# Editing a nanobody against 2-iminobutanoate/2-iminopropanoate deaminase

The starting design is a 118-residue nanobody that sits on a largely helical surface of its target, 2-iminobutanoate/2-iminopropanoate deaminase.

Starting design: EVQLVESGGGLVQPGRSLTLSCAASGFTYNFNWMGWYRQAPGKQRELVAAIYFSLTDYADSVKGRFTISRDNAKNSIYLQMNSLRPEDTALYYCAAATIYFSRYKYYWGQGTQVTVSS

Target: MNKHNKKTPVKTALFASKAPLEWAIVNNGTLYTAQIPIDDTGVVVAGGIEAQTRQTFNNLVHTLECAGESLDSVLQVLIYVTDREYLKTVNEVYAEYFSAPYPNRAAMVVAGLAREEILVEFVVYASATNAMIDSAAP

The two are predicted to dock like this:
């Protein structure tokens, strides 16, 4: 009997993508997600790199909470920005969200992201050992 | 500095309606969670309504009468209060929450008074 790799989608209140993706998948105690700076209507938020970084973090926090996890569960963050000058602001916001022990991290400057207005995207890996939840309250 | 400013309170007769507004300044996009609390004389502060992404939550005592909504463009939330009752009399507070060092940090407005009496 072959071992079966099973992927379990995380149900979130993030705006549903028309692209064939789940906002997060759990497998074998690990959560996989990519987060972009959309609001609850799927619109990329205005306000430049600072606003986009905060929205991306808030979307990440929501997704983790739906899986019964938190930022303390984050193992690795891959940061993609479209301009090196954005990294200063991204780092400042990042430091407001995380506390020690910090996740592993890499940051990259890319030519572009999937939508022209997106300035930042996170790819995140987290531990996932708790029950999933769906709640309007923090 | 983050500021939450409520408006729209007042004195109204039972059965009437009010709309409360809360405008946030400082940062618009770090509050995916916002809500309304109220504190009546002699009572503890209680959650009235909250909005978090597309999810809403209401106290049982206001379900069907109150509606929370959000306008992202104006950085504001609203509370539509219909069929007001004397027991809705309270100081109404706007609240918002963000993550700070892996923990929720709450911000509060100064409150707006709603008084429902004949």
């Amino acid at each position: 009997m072959n071992k079966h790799n099973k992927k379990t989608p995380v149900k979130t209140a993030l705006f549903a993508s028309k692209a064939p993706l789940e906002w997060a998948i759990v497998n074998n105690g690990t959560l996989y997600t990519a987060q972009i700076p959309i609001d609850d209507t799927g619109v990329v938020v205005a306000g430049g790199i600072e606003a986009q970084t905060r929205q991306t973090f808030n979307n990440l926090v929501h997704t983790l909470e739906c899986a019964g996890e938190s930022l303390d569960s984050v193992l690795q963050v891959l940061i993609y920005v479209t301009d090196r000058e954005y990294l200063k602001t991204v780092n400042e916001v990042y430091a407001e969200y995380f506390s020690a022990p910090y996740p592993n991290r890499a940051a990259m400057v890319v030519a572009g992201l999937a939508r022209e207005e997106i300035l930042v995207e996170f790819v995140v890996y987290a531990s996932a050992t708790n029950a999933m939840i769906d709640s309007a309250a923090p | 500095e983050v500021q939450l400013v409520e408006s729209g309170g007042g004195l109204v007769q039972p059965g009437r309606s009010l709309t409360l507004s809360c405008a946030a300044s400082g940062f618009t996009y770090n509050f995916n969670w916002m809500g309304w609390y109220r504190q009546a004389p002699g009572k503890q502060r209680e959650l009235v309504a909250a909005i978090y992404f597309s999810l809403t939550d209401y106290a049982d005592s206001v379900k069907g009468r109150f509606t929370i909504s959000r306008d992202n463009a104006k950085n504001s939330i609203y509370l539509q209060m219909n069929s007001l009752r004397p027991e809705d009399t309270a100081l109404y507070y706007c609240a918002a929450a963000t993550i700070y060092f892996s923990r929720y940090k709450y911000y509060w407005g100064q409150g707006t008074q709603v008084t429902v009496s004949s």

Numbering is sequential along each chain, with no antibody scheme. CDR1 lies against target A51 and N58, CDR2 against target L14 and H62, and CDR3 against target V61, E96 and Y97. Framework residue R70 forms a salt bridge with target D40.

Every structure and binding effect here is computed rather than measured. Each trial edits the best design so far, initially the starting design.

## Trial 1: Y29S

Binder Y29, in CDR1, rests against target A51. Would Y29S be a step backward?

No, the prediction is more like standing still. Serine makes no steady target contact, which suggests that the ring adds little overall. The edit is not kept.

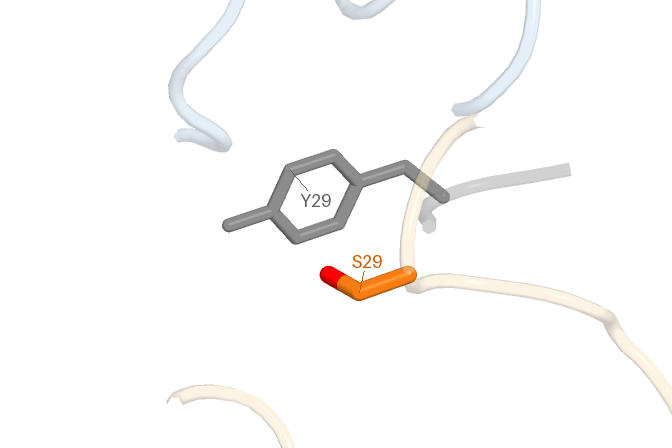
Y29S, with the old side chain gray and the new one orange; target residues, blue in other close-ups, are too distant to appear. Throughout, dashed lines are the polar contacts of just the one model drawn; the text counts only contacts that most of the models share.

## Trial 2: Y29Q/S54I

Binder Y29 touches target A51, while S54 in CDR2 grazes target A13 and D40. If the binder carried Y29Q/S54I, would binding get stronger?

No, it is predicted to weaken instead, and both edits are dropped. The variant cannot be placed reliably. The bulkier isoleucine may crowd the target loops, but neither edit is tested alone.

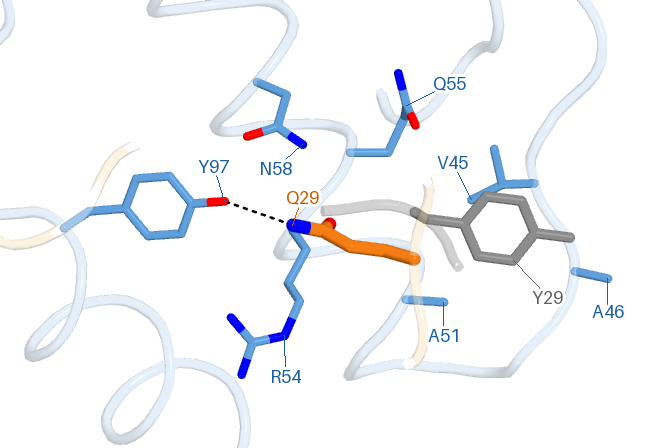
Y29Q near target A51, R54, Q55 and N58.

## Trial 3: I99L/S102W

In CDR3, I99 nestles against target V61 and Y97, and S102 hydrogen-bonds to target S99 and, backbone to backbone, target Y97. After I99L/S102W, how well does the nanobody bind?

Probably less well than before, by the prediction, so the pair is discarded. The pose is uncertain. Leucine's different branching may fit the hydrophobic patch poorly, or tryptophan may overfill a small polar site.

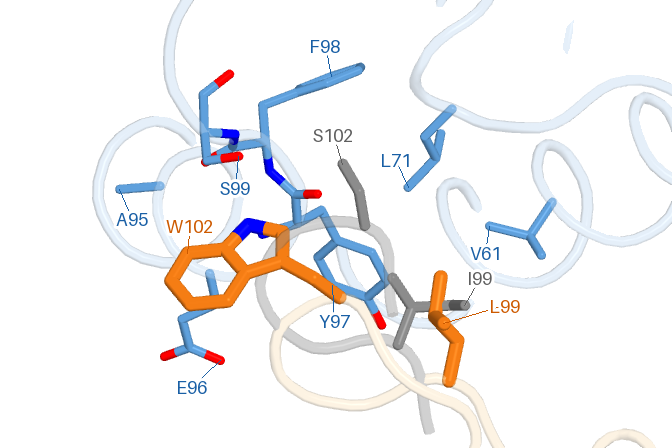
I99L/S102W with target V61, Y97 and S99.

## Trial 4: Y52D

Binder Y52, in CDR2, lies against target H62 and A136 and hydrogen-bonds to target E65. Would Y52D be a step backward?

Yes, predicted binding worsens sharply, with no dependable pose. Aspartate removes the ring and brings negative charge toward target E65, and both changes plausibly hurt. Tyrosine stays.

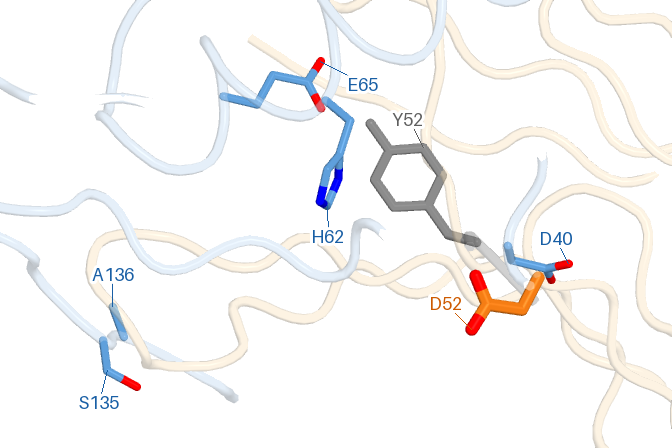
Y52D with target H62, E65 and A136.

## Trial 5: N30I

Binder N30, in CDR1, only brushes target N58. With N30I, would binding get stronger?

No, it is expected to stay about the same. Isoleucine skims target V45, Q55 and N58, apparently burying too little surface to matter. The edit is set aside.

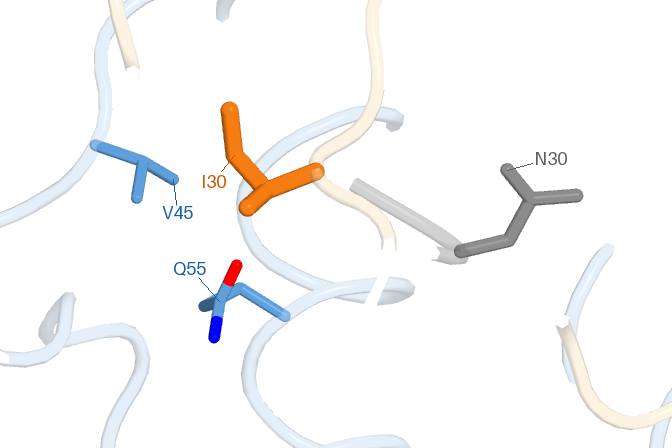
N30I near target V45 and Q55.

## Trial 6: Y104E

Binder Y104, in CDR3, leans on target E65 and P138 and hydrogen-bonds to that glutamate. After Y104E, how well does the nanobody bind?

Far less well, the computation says, and it has no reliable pose. The likely cause is that an aromatic hydrogen-bond donor gives way to a carboxylate, which would repel target E65. Tyrosine is retained.

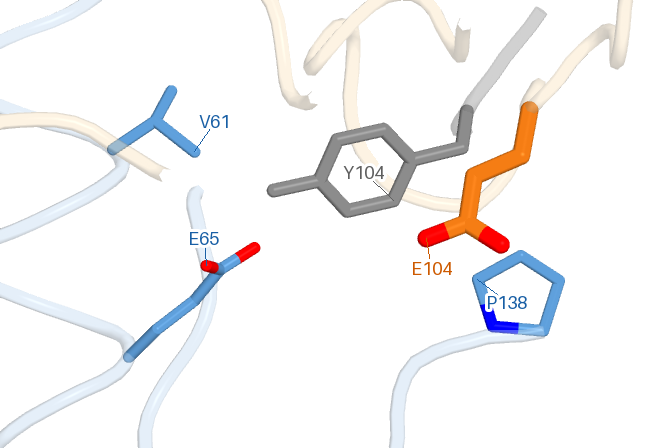
Y104E with target V61, E65 and P138.

## Trial 7: N32D/I99V

Binder N32, in CDR1, touches target N58, and binder I99 meets target V61 and Y97. Would N32D/I99V be a step backward?

Yes, a large one in the prediction, and neither edit is kept. The new contacts are uncertain. Burying aspartate's charge could be costly, and the shorter valine could leave a gap, but their effects cannot be separated.

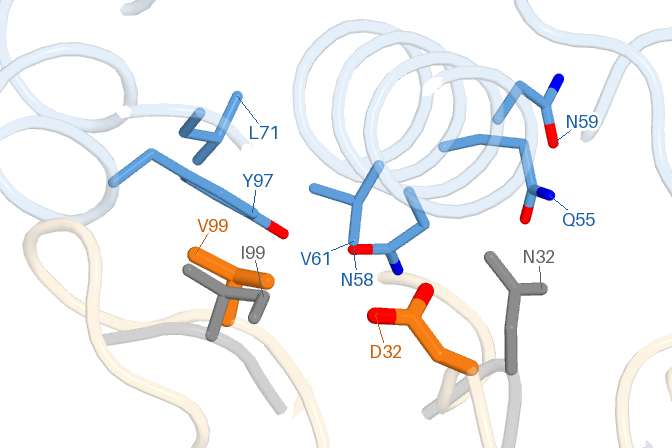
N32D/I99V, overlaid on the earlier pose, with target N58, V61 and Y97.

## Trial 8: F53N

Binder F53, in CDR2, sits among target L14, N59 and H62, where a loop meets a helix. If the binder carried F53N, would binding get stronger?

No, modelled binding weakens greatly, and no trustworthy pose emerges. A small polar amide probably cannot replace the ring's broad nonpolar surface. Phenylalanine stays.

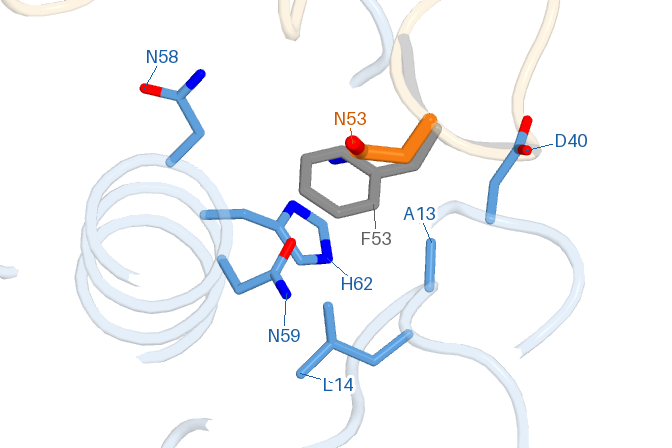
F53N, overlaid on the earlier pose, with target L14, N59 and H62.

## Trial 9: L55I

Binder L55, in CDR2, rests on target A13. After L55I, how well does the nanobody bind?

About as well as before, by the prediction. Isoleucine keeps that contact, although binder Y29 loses its packing against target A51. This spot seems to accept either hydrophobic shape, and leucine remains.

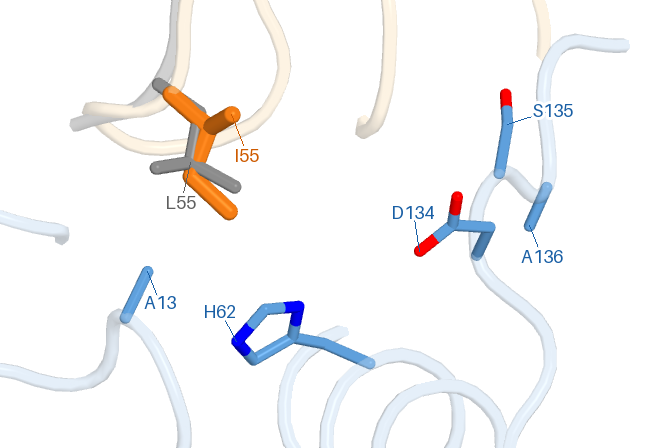
L55I near target A13, H62 and A136.

## Trial 10: F53S

F53S puts a short hydroxyl side chain where the binder's ring meets target L14, N59 and H62. Would that be a step backward?

Yes, computed binding is much worse, so the edit is dropped. The binder's placement is unclear, but serine would presumably leave most of the ring's space empty.

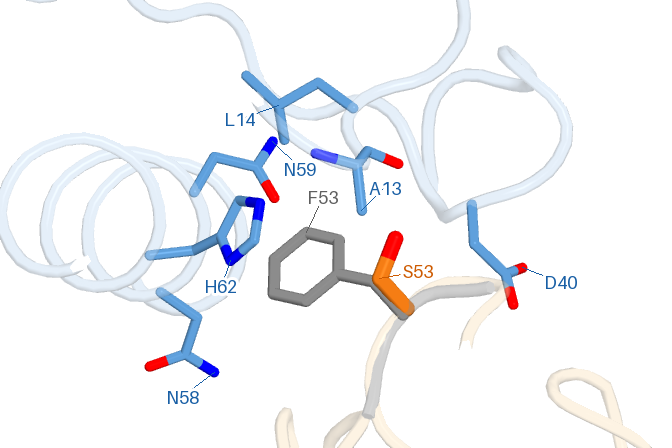
F53S, overlaid on the earlier pose, with target L14, N59 and H62.

## Trial 11: F53Q

F53Q replaces the same ring, beside target L14, N59 and H62, with a longer amide than asparagine. Would binding get stronger?

No, it is predicted to weaken severely, again without a reliable pose. Extra reach apparently does not make up for losing a flat hydrophobic face. The edit is discarded.

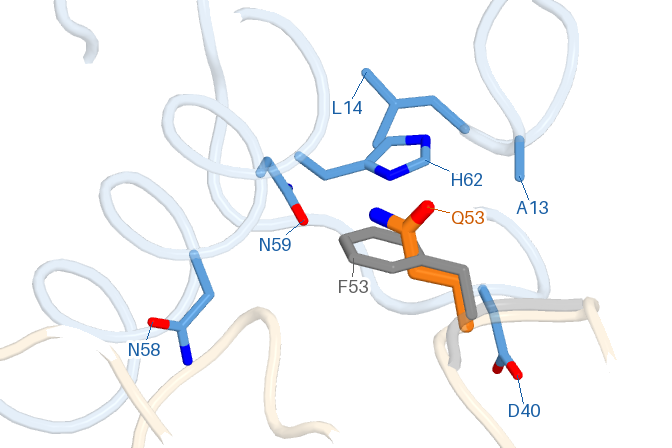
F53Q, overlaid on the earlier pose, with target L14, N59 and H62.

## Trial 12: F53K

F53K offers target L14, N59 and H62 a long, positively charged side chain in place of the ring. How well does the nanobody bind afterward?

It is expected to bind far less well, and its pose is unresolved. Lysine's flexible chain likely packs poorly here, and its charge would be costly to bury. The starting design remains the best design so far.

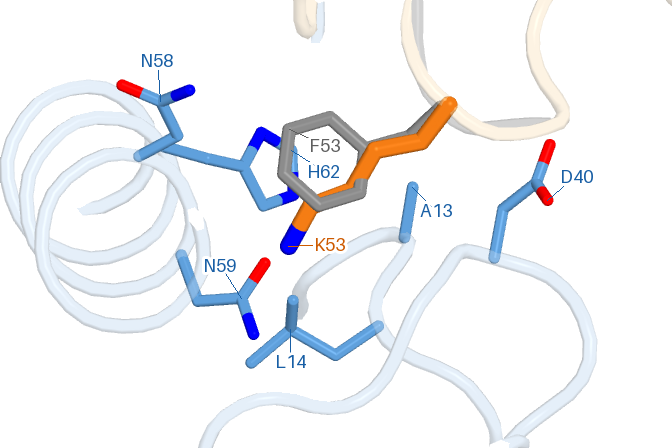
F53K, overlaid on the earlier pose, with target L14, N59 and H62.

## Trial 13: F101K

Binder F101, in CDR3, lies against target E96, and their backbones share a hydrogen bond. Would F101K be a step backward?

No, it is a predicted step forward. Lysine keeps the backbone bond and adds a hydrogen bond to the backbone of target A95. An amine probably suits this acidic helix end, with its exposed carbonyls, better than a phenyl ring does. F101K is carried forward.

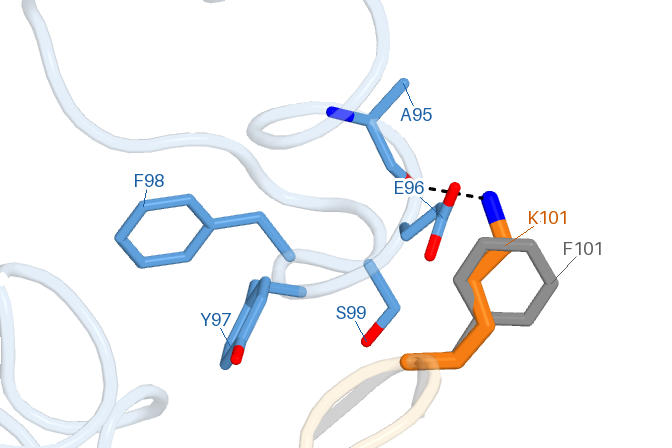
F101K with target A95, E96 and S99.

## Trial 14: Y29R/Y52F

Binder Y29 now touches target A51 and R54, while binder Y52 contacts target H62 and A136 and hydrogen-bonds to target E65. With Y29R/Y52F added, would binding get stronger?

No, it is predicted to weaken, and the pair is dropped. Arginine lies against target R54, bringing like charges together. Phenylalanine holds on to target H62 alone, having no hydroxyl to offer target E65. Elsewhere, binder K101 gains contact with target S99, and binder L55 loses target A136. Repulsion, the lost hydrogen bond or both could explain the decline.

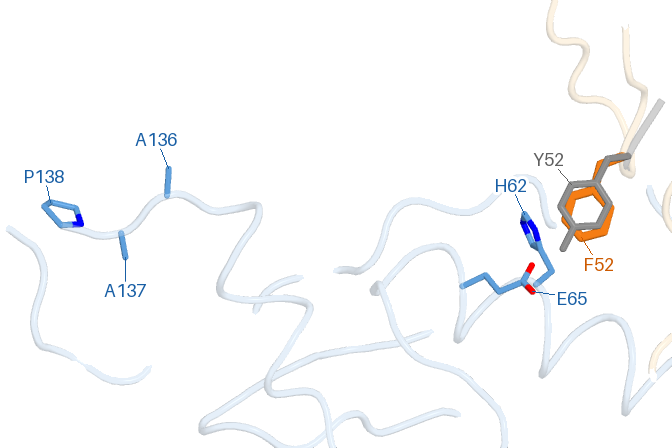
Y52F with target H62, E65 and A136.

## Trial 15: Y29G

Y29G removes the CDR1 side chain that rests on target A51 and R54. After this edit, how well does the nanobody bind?

Probably better than before, according to the prediction. Glycine hardly reaches those residues, but binder F27 now settles against target R54, and binder T28 against target E50 and A51. Since serine gave no gain earlier, glycine's flexibility or minimal size may be what lets its neighbours approach. Y29G joins F101K.

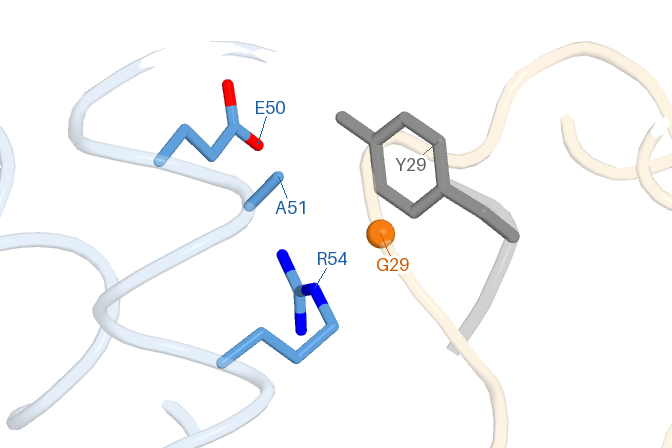
Y29G near target E50, A51 and R54.

## Trial 16: T28K/N32L

In CDR1, T28 touches target E50 and A51, and its backbone hydrogen-bonds to target R54. Binder N32 both packs against and hydrogen-bonds to target N58. Would T28K/N32L be a step backward?

No, modelled binding improves, and both edits are kept. Lysine retains the backbone bond and the contact with target E50, whose charge it complements, though no salt bridge is seen. Leucine gives up the hydrogen bond but spans target N58 and V61. Binder S102 also gains a hydrogen bond to the backbone of target S99. Charge matching and broader hydrophobic packing may both help, but neither edit can be credited alone.

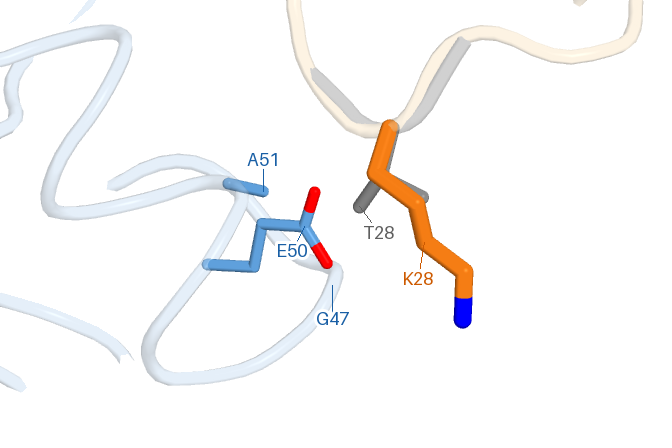
T28K near target G47, E50 and A51.

## The resulting design

The best design overall carries T28K/Y29G/N32L/F101K. It is predicted to bind far better than the start, with a confidently modelled interface.

Final sequence: EVQLVESGGGLVQPGRSLTLSCAASGFKGNFLWMGWYRQAPGKQRELVAAIYFSLTDYADSVKGRFTISRDNAKNSIYLQMNSLRPEDTALYYCAAATIYKSRYKYYWGQGTQVTVSS

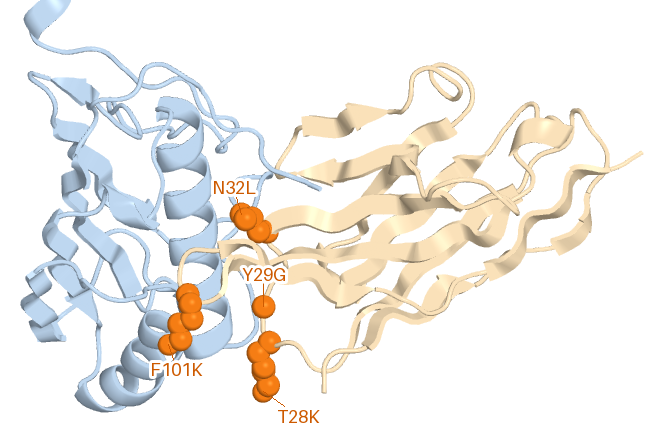
The final complex, with the target pale blue, the binder pale orange and the side chains that differ from the start as orange spheres.

## What this target wants from a binder

The predictions favor aromatic residues at binder positions 52, 53 and 104. F53 covers target L14, N59 and H62, while Y52 and Y104 each hydrogen-bond to target E65. Polar or charged replacements at 53, and acids at 52 or 104, are the clearest things to avoid.

Around this core, the favored design sets hydrophobic L32 and I99 against target V61 and keeps S102 small and polar beside target S99, although the evidence for these comes from paired edits. Binder R70 keeps its salt bridge to target D40 but is never varied. Binder positions 30 and 55 tolerate isoleucine without gain.

At the edges, the predictions favor lysine at binder position 101, beside target A95 and E96, and glycine at 29, which appears to let CDR1 lie closer. More tentatively, they favor positive charge at binder position 28, facing target E50, and disfavor it at 29, facing target R54.